# Shaping a nanobody against an addiction module antidote protein

The starting design is a 126-residue nanobody that sits with all three of its binding loops, CDR1, CDR2 and CDR3, against a largely helical surface of its target, the addiction module antidote protein from Ferrovum myxofaciens. The structures and binding effects described here, however plausible, are computed rather than measured.

Target sequence: MKDRAHDEAMAEMFRDDPGYAIQLLNSILEDGDQSELLITLRQMTKAFGGVQTVAETAHLSTTQLYRTLSPEGNPVLSSLSAILKAMGLRLAVQSVQTPHAHA

Starting design: QVQLQESGGGLVAAGGSLRLSCAASGNIKGILVMGWYRQAPGKERELVASITISDSTNYADSVKGRFTISRDNAKNTVYLAMASLKPEDTAVYYCAAARRLPPGRRFPRPEDYNYWGQGTQVTVSS

Predicted starting complex, target first:
């Protein structure tokens, strides 16, 4: 119950500020753990079309989507890519820029 | 590391206006949230306003309608425009920056911020 309330509160924030949601996801990809990533993606599916719509577009059942995006989940690359694509996103590679920041 | 430098504080009569600036330097690329906090003597540091990298804003109830937070990405600077100042607004104002908020936290708390400025004094005389 409490986790669902937190997810809905975060989904509201992401609906109001989708640019923040995307930057948050990228920040987690830099130095977060897999549990953070999956929780954030779950919250984004609620914000960016709803769980049923994202699941259908990604060719997953809603049960599969929830299992994949659980804190204990371990999605294969194809599932992650499909979920992102269903939300209008894709994975991209950037170099590590520890010595020099992009100006 | 990120350095934050506030400016624009000072003494102003009640009803007056000030504009605070916070210039950020260093490795600022990963900063997703910035905000202004204030601390009056004997009180806890409290939120004044926050802004995300996508310009979503949040304000304390006590300053809504009087204060405006904004940012200038070209200058890596966040501003706090303060109008209709009251003696109760007297405090040290701190700029703060965070990489991201912890999961499940919609509104930032002081402990969520990774970087803080030295503060600038605002004094509102009656």
């Amino acid at each position: 119950m409490k986790d669902r309330a937190h997810d809905e509160a975060m989904a509201e924030m992401f609906r109001d500020d989708p640019g923040y949601a995307i930057q948050l996801l990228n920040s987690i990809l830099e130095d977060g753990d897999q549990s953070e990533l999956l929780i954030t993606l779950r919250q984004m599916t609620k914000a960016f079309g709803g769980v049923q719509t994202v699941a259908e577009t990604a060719h997953l059942s809603t049960t599969q989507l929830y299992r994949t995006l659980s804190p204990e989940g371990n999605p294969v690359l194809s599932s992650l890519s499909a979920i992102l694509k269903a939300m209008g996103l894709r994975l991209a590679v950037q170099s590590v820029q520890t010595p020099h920041a992009h100006a | 590391q990120v350095q934050l430098q506030e400016s624009g504080g000072g003494l102003v009569a009640a009803g007056g206006s000030l504009r605070l600036s916070c210039a950020a330097s260093g490795n600022i690329k990963g900063i997703l949230v910035m905000g202004w906090y204030r601390q009056a003597p004997g009180k806890e540091r409290e939120l004044v306003a926050s802004i995300t990298i996508s310009d979503s804003t949040n304000y304390a109830d006590s300053v809504k309608g009087r204060f405006t937070i904004s940012r200038d990405n070209a200058k890596n600077t966040v501003y706090l425009a303060m109008a209709s100042l009251k003696p109760e607004d007297t405090a040290v104002y701190y700029c703060a920056a965070a990489r991201r908020l912890p999961p499940g936290r919609r509104f930032p708390r002081p402990e969520d911020y990774n970087y803080w400025g030295q503060g600038t004094q605002v004094t509102v005389s009656s």

Numbering runs sequentially along each chain and follows no antibody scheme. In CDR1, L32 lies against target Y20, Q23 and L24, and V33 also meets Y20. In CDR2, T52, S54 and S56 all hydrogen-bond to target D17, while I53 rests on target Q23.

CDR3 brings positive charge to an acidic surface. Its R99 forms a salt bridge with target D31, R100 with target D31 and E36, and R106 with target E12 and D16. Each trial changes the running best, which at first is this design.

## CDR1 and CDR3 around target Y20

Trial 1. When K to Y at position 29 and L to V at position 101 are applied, binding is predicted to weaken greatly. Beforehand, binder K29 has no stable partner, and the backbone of L101 hydrogen-bonds to target Y20. The variant cannot be placed reliably on the target. Valine branches close to the backbone and might disturb that bond, but either change could be responsible.

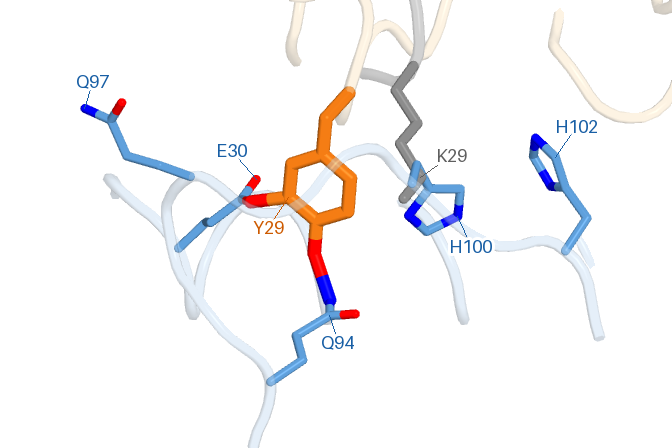
K to Y at position 29 near target E30, Q94, Q97, H100 and H102, with the old side chain gray, the new one orange and target residues blue. Throughout, dashed lines are the polar contacts of just the one model drawn; the text goes by what most predictions agree on, which may be fewer bonds.

Trial 2. Consider L to F at position 32. Relative to the running best, predicted affinity is lowered. Leucine fits against target Y20, Q23 and L24, whereas phenylalanine leaves the binding arrangement uncertain. Both are hydrophobic, so the larger, rigid ring is probably the wrong shape for this patch.

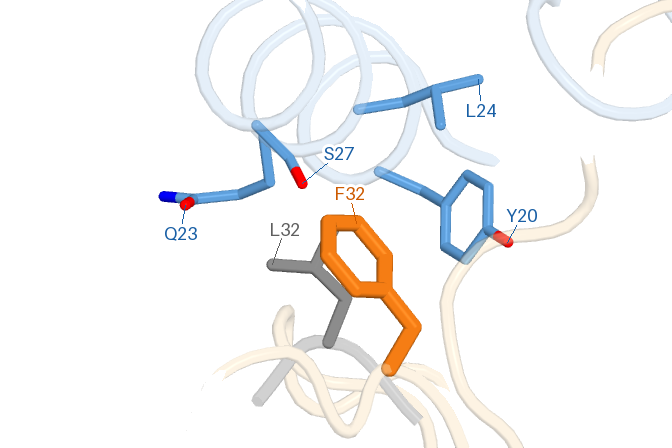
L to F at position 32, beside target Y20, Q23, L24 and S27.

Trial 3. Between the running best and a variant with L to E at position 32 and R to N at position 99, the better predicted binder is the running best, by far. No dependable complex emerges. Glutamate puts a charge where leucine covered target Y20 and L24, and asparagine cannot replace the salt bridge to target D31. Both changes also make the binder more negative, which may suit this acidic surface poorly.

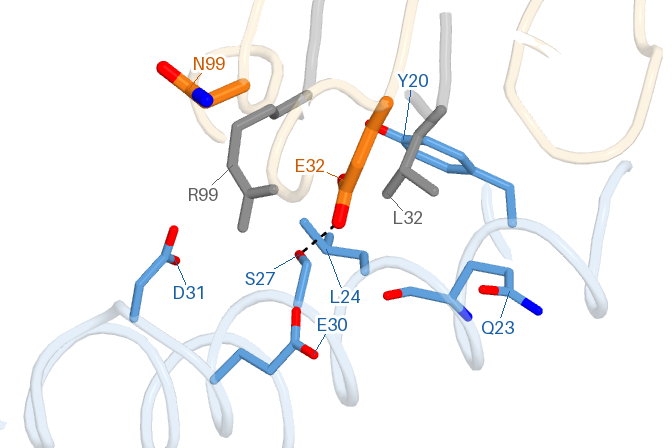
L to E at position 32 and R to N at position 99, with target Y20, Q23, L24 and D31.

## The acidic patch from target E12 to D17

Trial 4. The predicted effect of S to G at position 56 is improved engagement of the target. Serine touches and hydrogen-bonds to target D17, while glycine bonds to it through the backbone. Glycine can adopt backbone angles that strain other residues, which may let CDR2 settle more comfortably around the aspartate. G56 is carried forward.

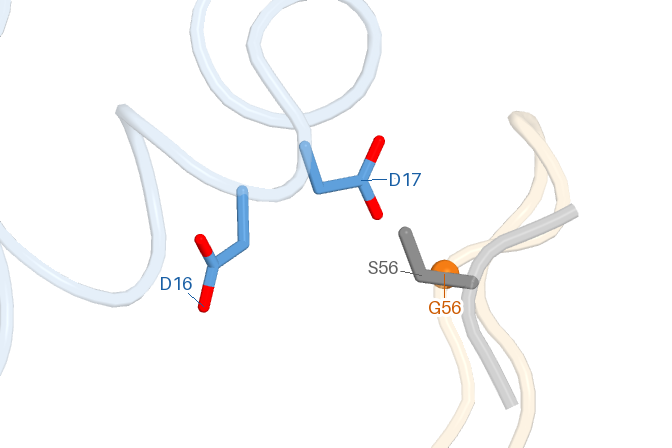
S to G at position 56, beside target D16 and D17.

Trial 5. For G to T at position 104 with R to P at position 106, computed binding is about the same. Binder G104 grazes target H6, M10 and Q43, and threonine grazes only H6. Proline gives up the arginine's salt bridge to target E12 and leans on H6 instead. Meanwhile, binder R99 gains a salt bridge to target E30, and the backbone of binder P103 bonds to target Q43. Gains and losses may cancel, and neither change is kept.

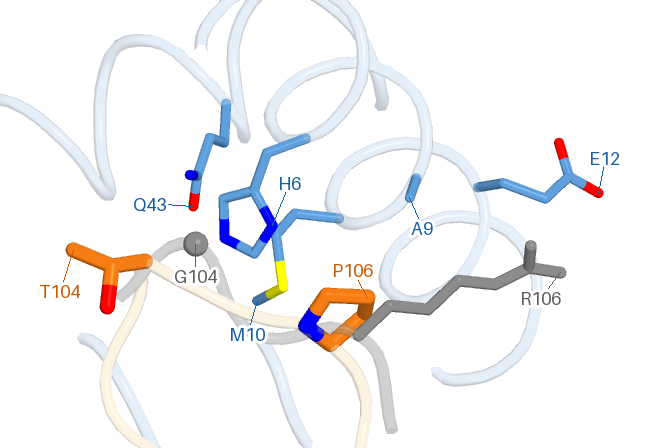
G to T at position 104 and R to P at position 106, with target H6, M10, E12 and Q43.

Trial 6. Following G to R at position 56, the modelled complex shows impaired binding. Arginine lies against target D17, but the backbone hydrogen bond disappears and no salt bridge replaces it. Backbone geometry seems to matter more here than complementary charge, and G56 stays.

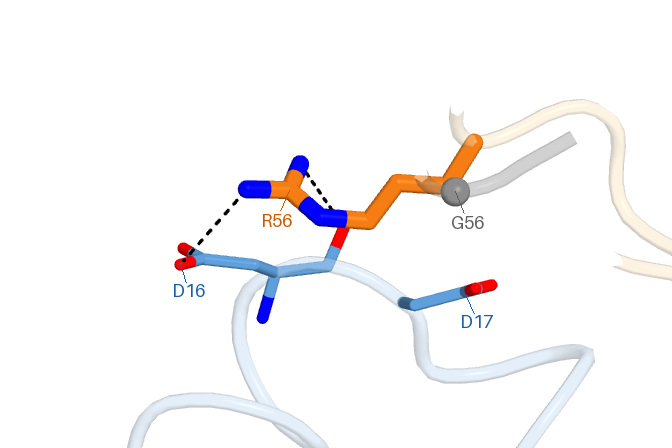
G to R at position 56, beside target D16 and D17.

## The middle of CDR3, with position 56

Trial 7. When L to P at position 101 and G to T at position 104 are applied, binding is expected to strengthen. Proline, which has no backbone NH, loses the hydrogen bond to target Y20 and only brushes that residue. Threonine turns a glancing contact with target H6 into packing.

Elsewhere, binder P103 gains a backbone hydrogen bond to target Q43, and binder K29 a salt bridge to target E30. Binder L32 lets go of target Q23, and R99 loses its bridge to target D31. Proline may stiffen the loop in a useful shape, although the Q43 bond also appeared alongside T104 in trial 5. Neither change is tested alone, and both are carried forward.

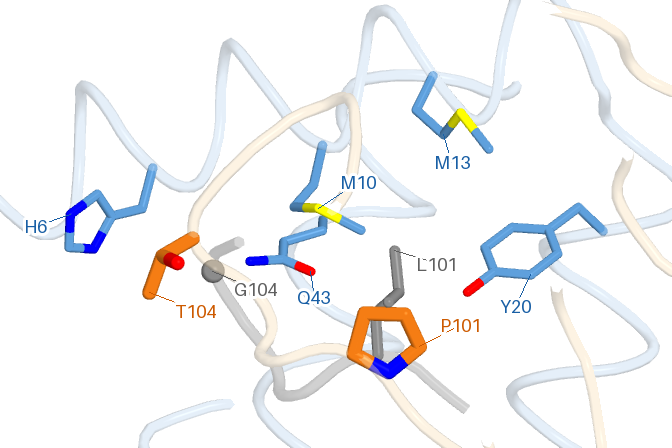
L to P at position 101 and G to T at position 104, with target H6, M10, Y20 and Q43.

Trial 8. Consider G to N at position 56 with P to G at position 103. Predicted affinity falls far below that of the running best. Asparagine still hydrogen-bonds to target D17, but glycine loses proline's packing on target I39 and its backbone bond to target Q43. The binder shifts, and its R106 parts from target E12. A more flexible CDR3 is a plausible cause, though N56 may contribute.

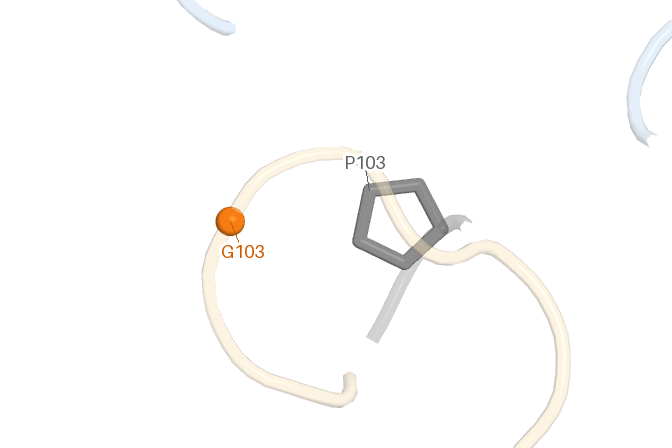
P to G at position 103, with the old binder laid onto the new pose and no target residue close enough to draw.

Trial 9. Between the running best and a variant with G to L at position 56 and P to V at position 103, the prediction strongly favors the running best. The old residues make backbone bonds to target D17 and Q43, but the variant has no trustworthy placement to compare. Losing glycine may hurt, as in trial 6, though the effect of valine cannot be separated out.

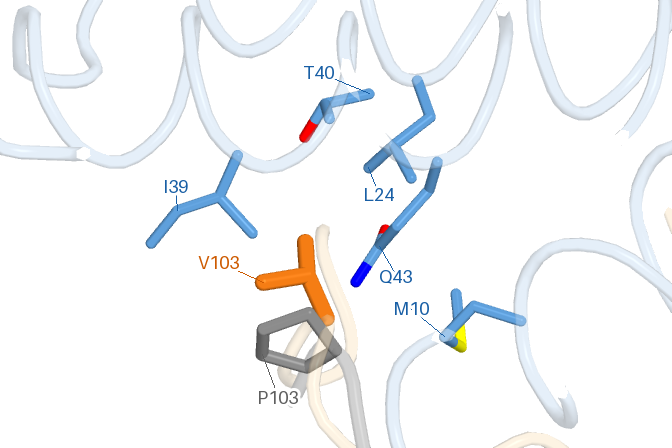
P to V at position 103, with target M10, L24, I39, T40 and Q43.

## The CDR2 hydroxyls at target D17

Trial 10. The predicted effect of T to G at position 52 is sharply reduced engagement. Threonine both hydrogen-bonds to target D17 and sits against target Y20, and without it the binder finds no convincing position. Unlike position 56, this site appears to need its side chain.

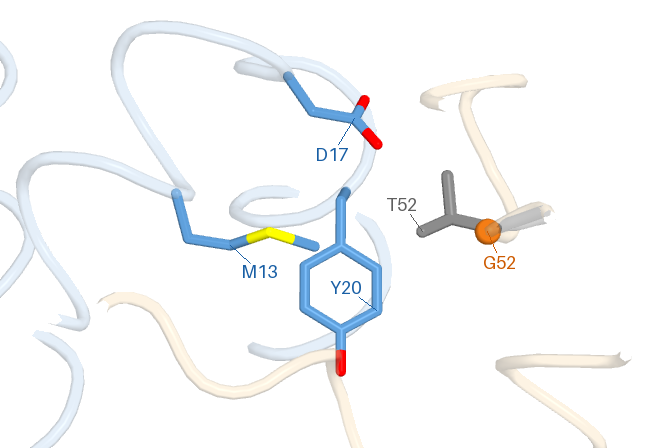
T to G at position 52, laid onto the earlier design's pose beside target M13, D17 and Y20.

Trial 11. For S to V at position 54, computed binding is much weaker. Serine nestles against target G19 and hydrogen-bonds to target D17 and the backbone of Y20. The variant's placement is unresolved. Valine has no hydroxyl, and its branched side chain is probably too bulky for so close an approach to the helix.

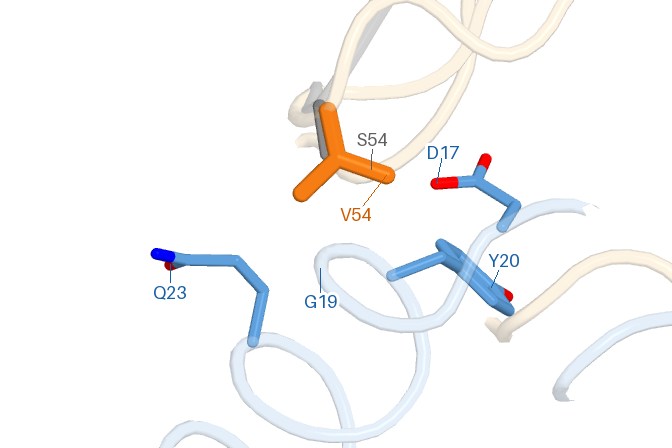
S to V at position 54, laid onto the earlier design's pose beside target D17, G19, Y20 and Q23.

## CDR3 at target H6 and I39, and the neighboring loops

Trial 12. Following P to I at position 103 and T to I at position 104, the modelled complex shows improved binding. The partners stay the same: position 103 meets target I39 and bonds through its backbone to target Q43, while position 104 rests on target H6. The contacts alone therefore do not explain the gain, although larger nonpolar side chains may cover these surfaces more fully. Both isoleucines join the running best.

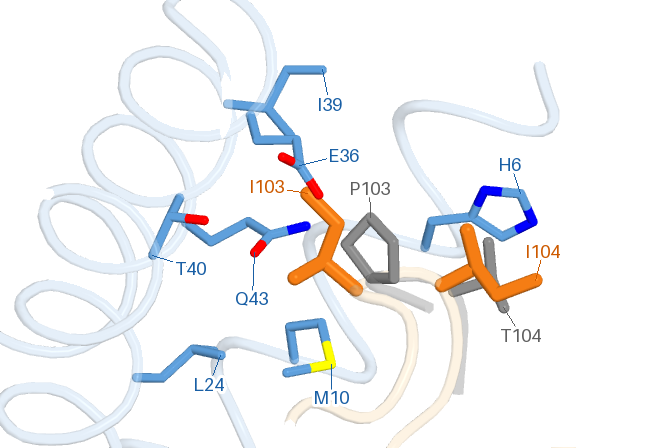
P to I at position 103 and T to I at position 104, with target H6, M10, I39 and Q43.

Trial 13. When V to G at position 33 and G to Y at position 56 are applied, binding is predicted to weaken severely. The first change removes a side chain that touches target Y20, and the second puts a large ring where the backbone bonds to target D17. Either could be harmful, and there is no reliable model of the complex to distinguish them.

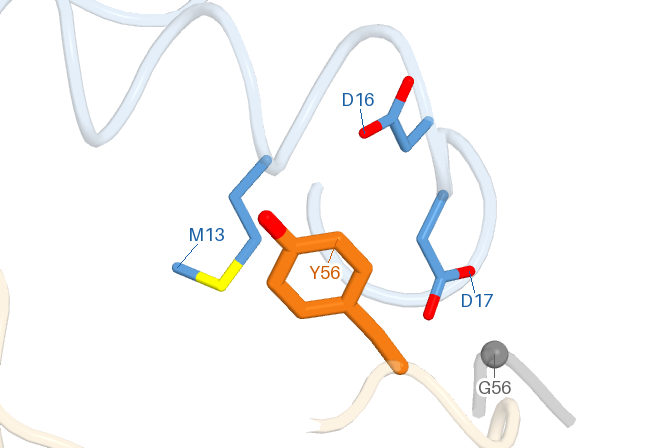
G to Y at position 56, beside target M13, D16 and D17.

Trial 14. Consider I to K at position 103 with R to K at position 106. Predicted affinity is greatly lowered. Binder K103 holds neither I39 nor Q43 of the target. K106 keeps the salt bridge to target E12 and contact with M13, but loses target A9 and D16. Binder I104 moves from target H6 to M10 and L24, binder G56 loses its bond to target D17, and binder F107 leaves target M13. A charge at a hydrophobic contact may unsettle the loop, though the two changes act together.

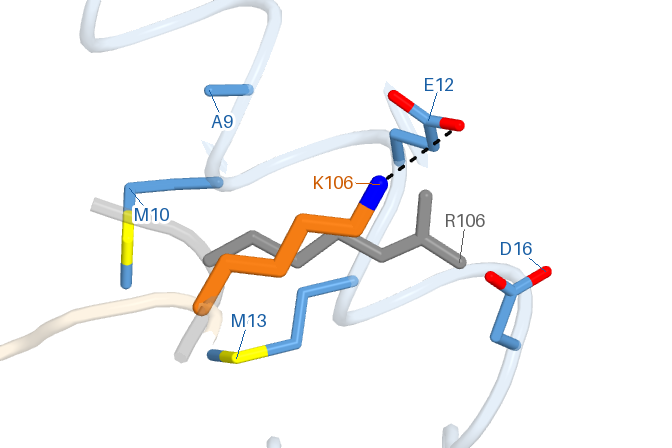
R to K at position 106, with target A9, M10, E12, M13 and D16.

Trial 15. Between the running best and a variant with K to Y at position 29 and R to K at position 106, the better predicted binder is the running best. Position 29 trades contact with target Q97 for packing and a hydrogen bond at target E30. K106 keeps both salt bridges this time, yet again loses target A9, and binder F107 again leaves target M13. Arginine's broad, flat end may support packing that lysine cannot, but Y29 could also carry a cost.

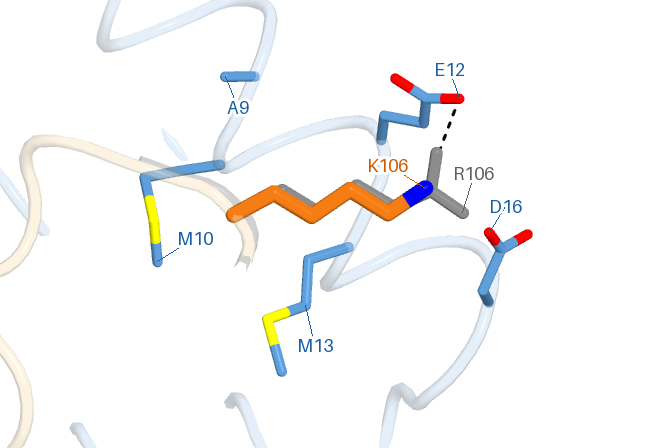
R to K at position 106, beside target A9, E12, M13 and D16.

Trial 16. The predicted effect of T to W at position 52 is greatly reduced engagement. The contacts with target D17 and Y20 give way to an uncertain arrangement. Since both glycine and tryptophan fare badly, this site probably needs a compact side chain that can pack and hydrogen-bond at once.

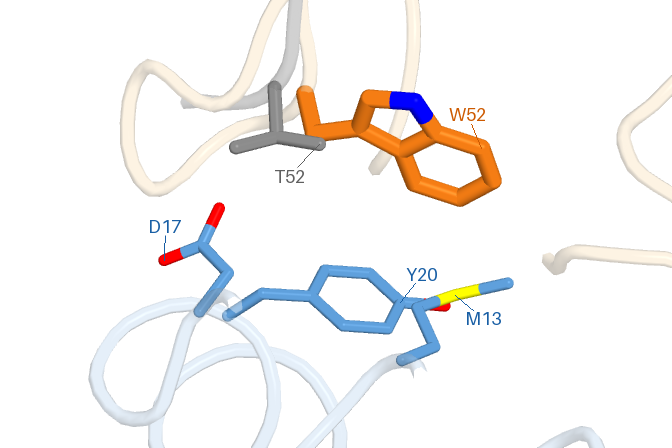
T to W at position 52, beside target M13, D17 and Y20.

Trial 17. For K to Y at position 29 with I to P at position 103, computed binding is far weaker. The old residues touch target Q97, I39 and Q43, while the variant cannot be positioned with confidence. Earlier contacts do not explain so large a loss, because Y29 and P103 have each appeared in a well-defined complex. Proline may be less suitable now that its neighbor is I104.

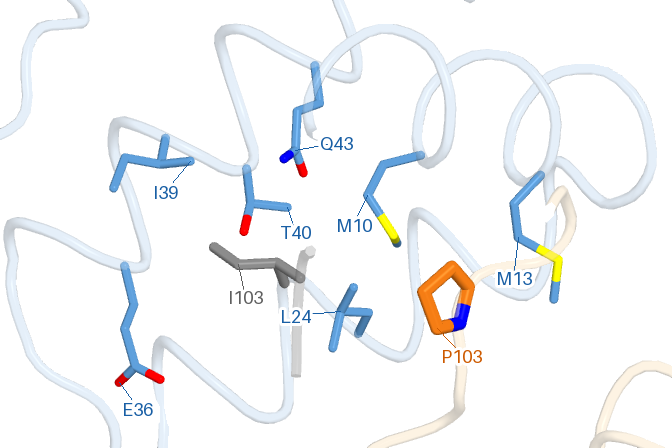
I to P at position 103, laid onto the earlier design's pose near target M10, L24, I39 and Q43.

## The whole interface

The best design overall comes from trial 12 and is predicted to bind far better than the start, with a confidently modelled interface. It carries S to G at position 56, L to P at position 101, P to I at position 103 and G to I at position 104.

Final design: QVQLQESGGGLVAAGGSLRLSCAASGNIKGILVMGWYRQAPGKERELVASITISDGTNYADSVKGRFTISRDNAKNTVYLAMASLKPEDTAVYYCAAARRPPIIRRFPRPEDYNYWGQGTQVTVSS

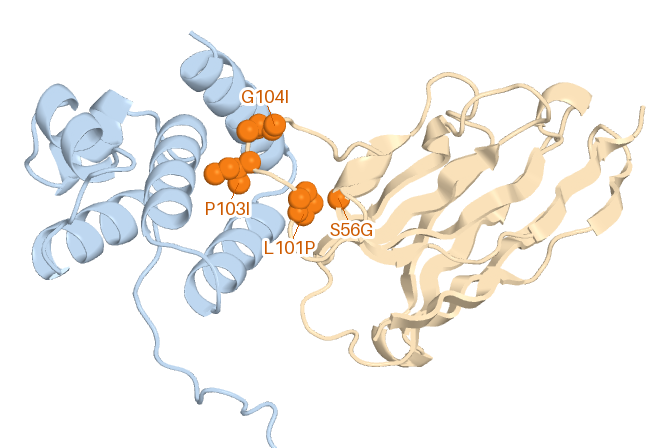
The final complex, with the target pale blue, the binder pale orange and side chains that differ from the start as orange spheres.

The predictions favor small binder residues around target D17: hydroxyl side chains at positions 52 and 54, and glycine at 56. Aliphatic L32 and V33 cover target Y20. In CDR3, the favored combination is proline at 101 with isoleucines at 103 and 104, which meet target I39 and H6 respectively, while the backbone at 103 bonds to target Q43.

Two binder arginines combine packing with salt bridges. R100, which no trial changes, pairs with target D31 and E36. R106 pairs with target E12 and D16, although one earlier variant does without it at no clear cost.

The predictions argue against bulk at positions 52, 54 and 56, removal of the side chain at 52, and phenylalanine at 32. Less certainly, because the evidence comes from paired changes, they also disfavor negative charge at 32, glycine at 33, glycine or lysine at 103, lysine at 106 and tyrosine at 29.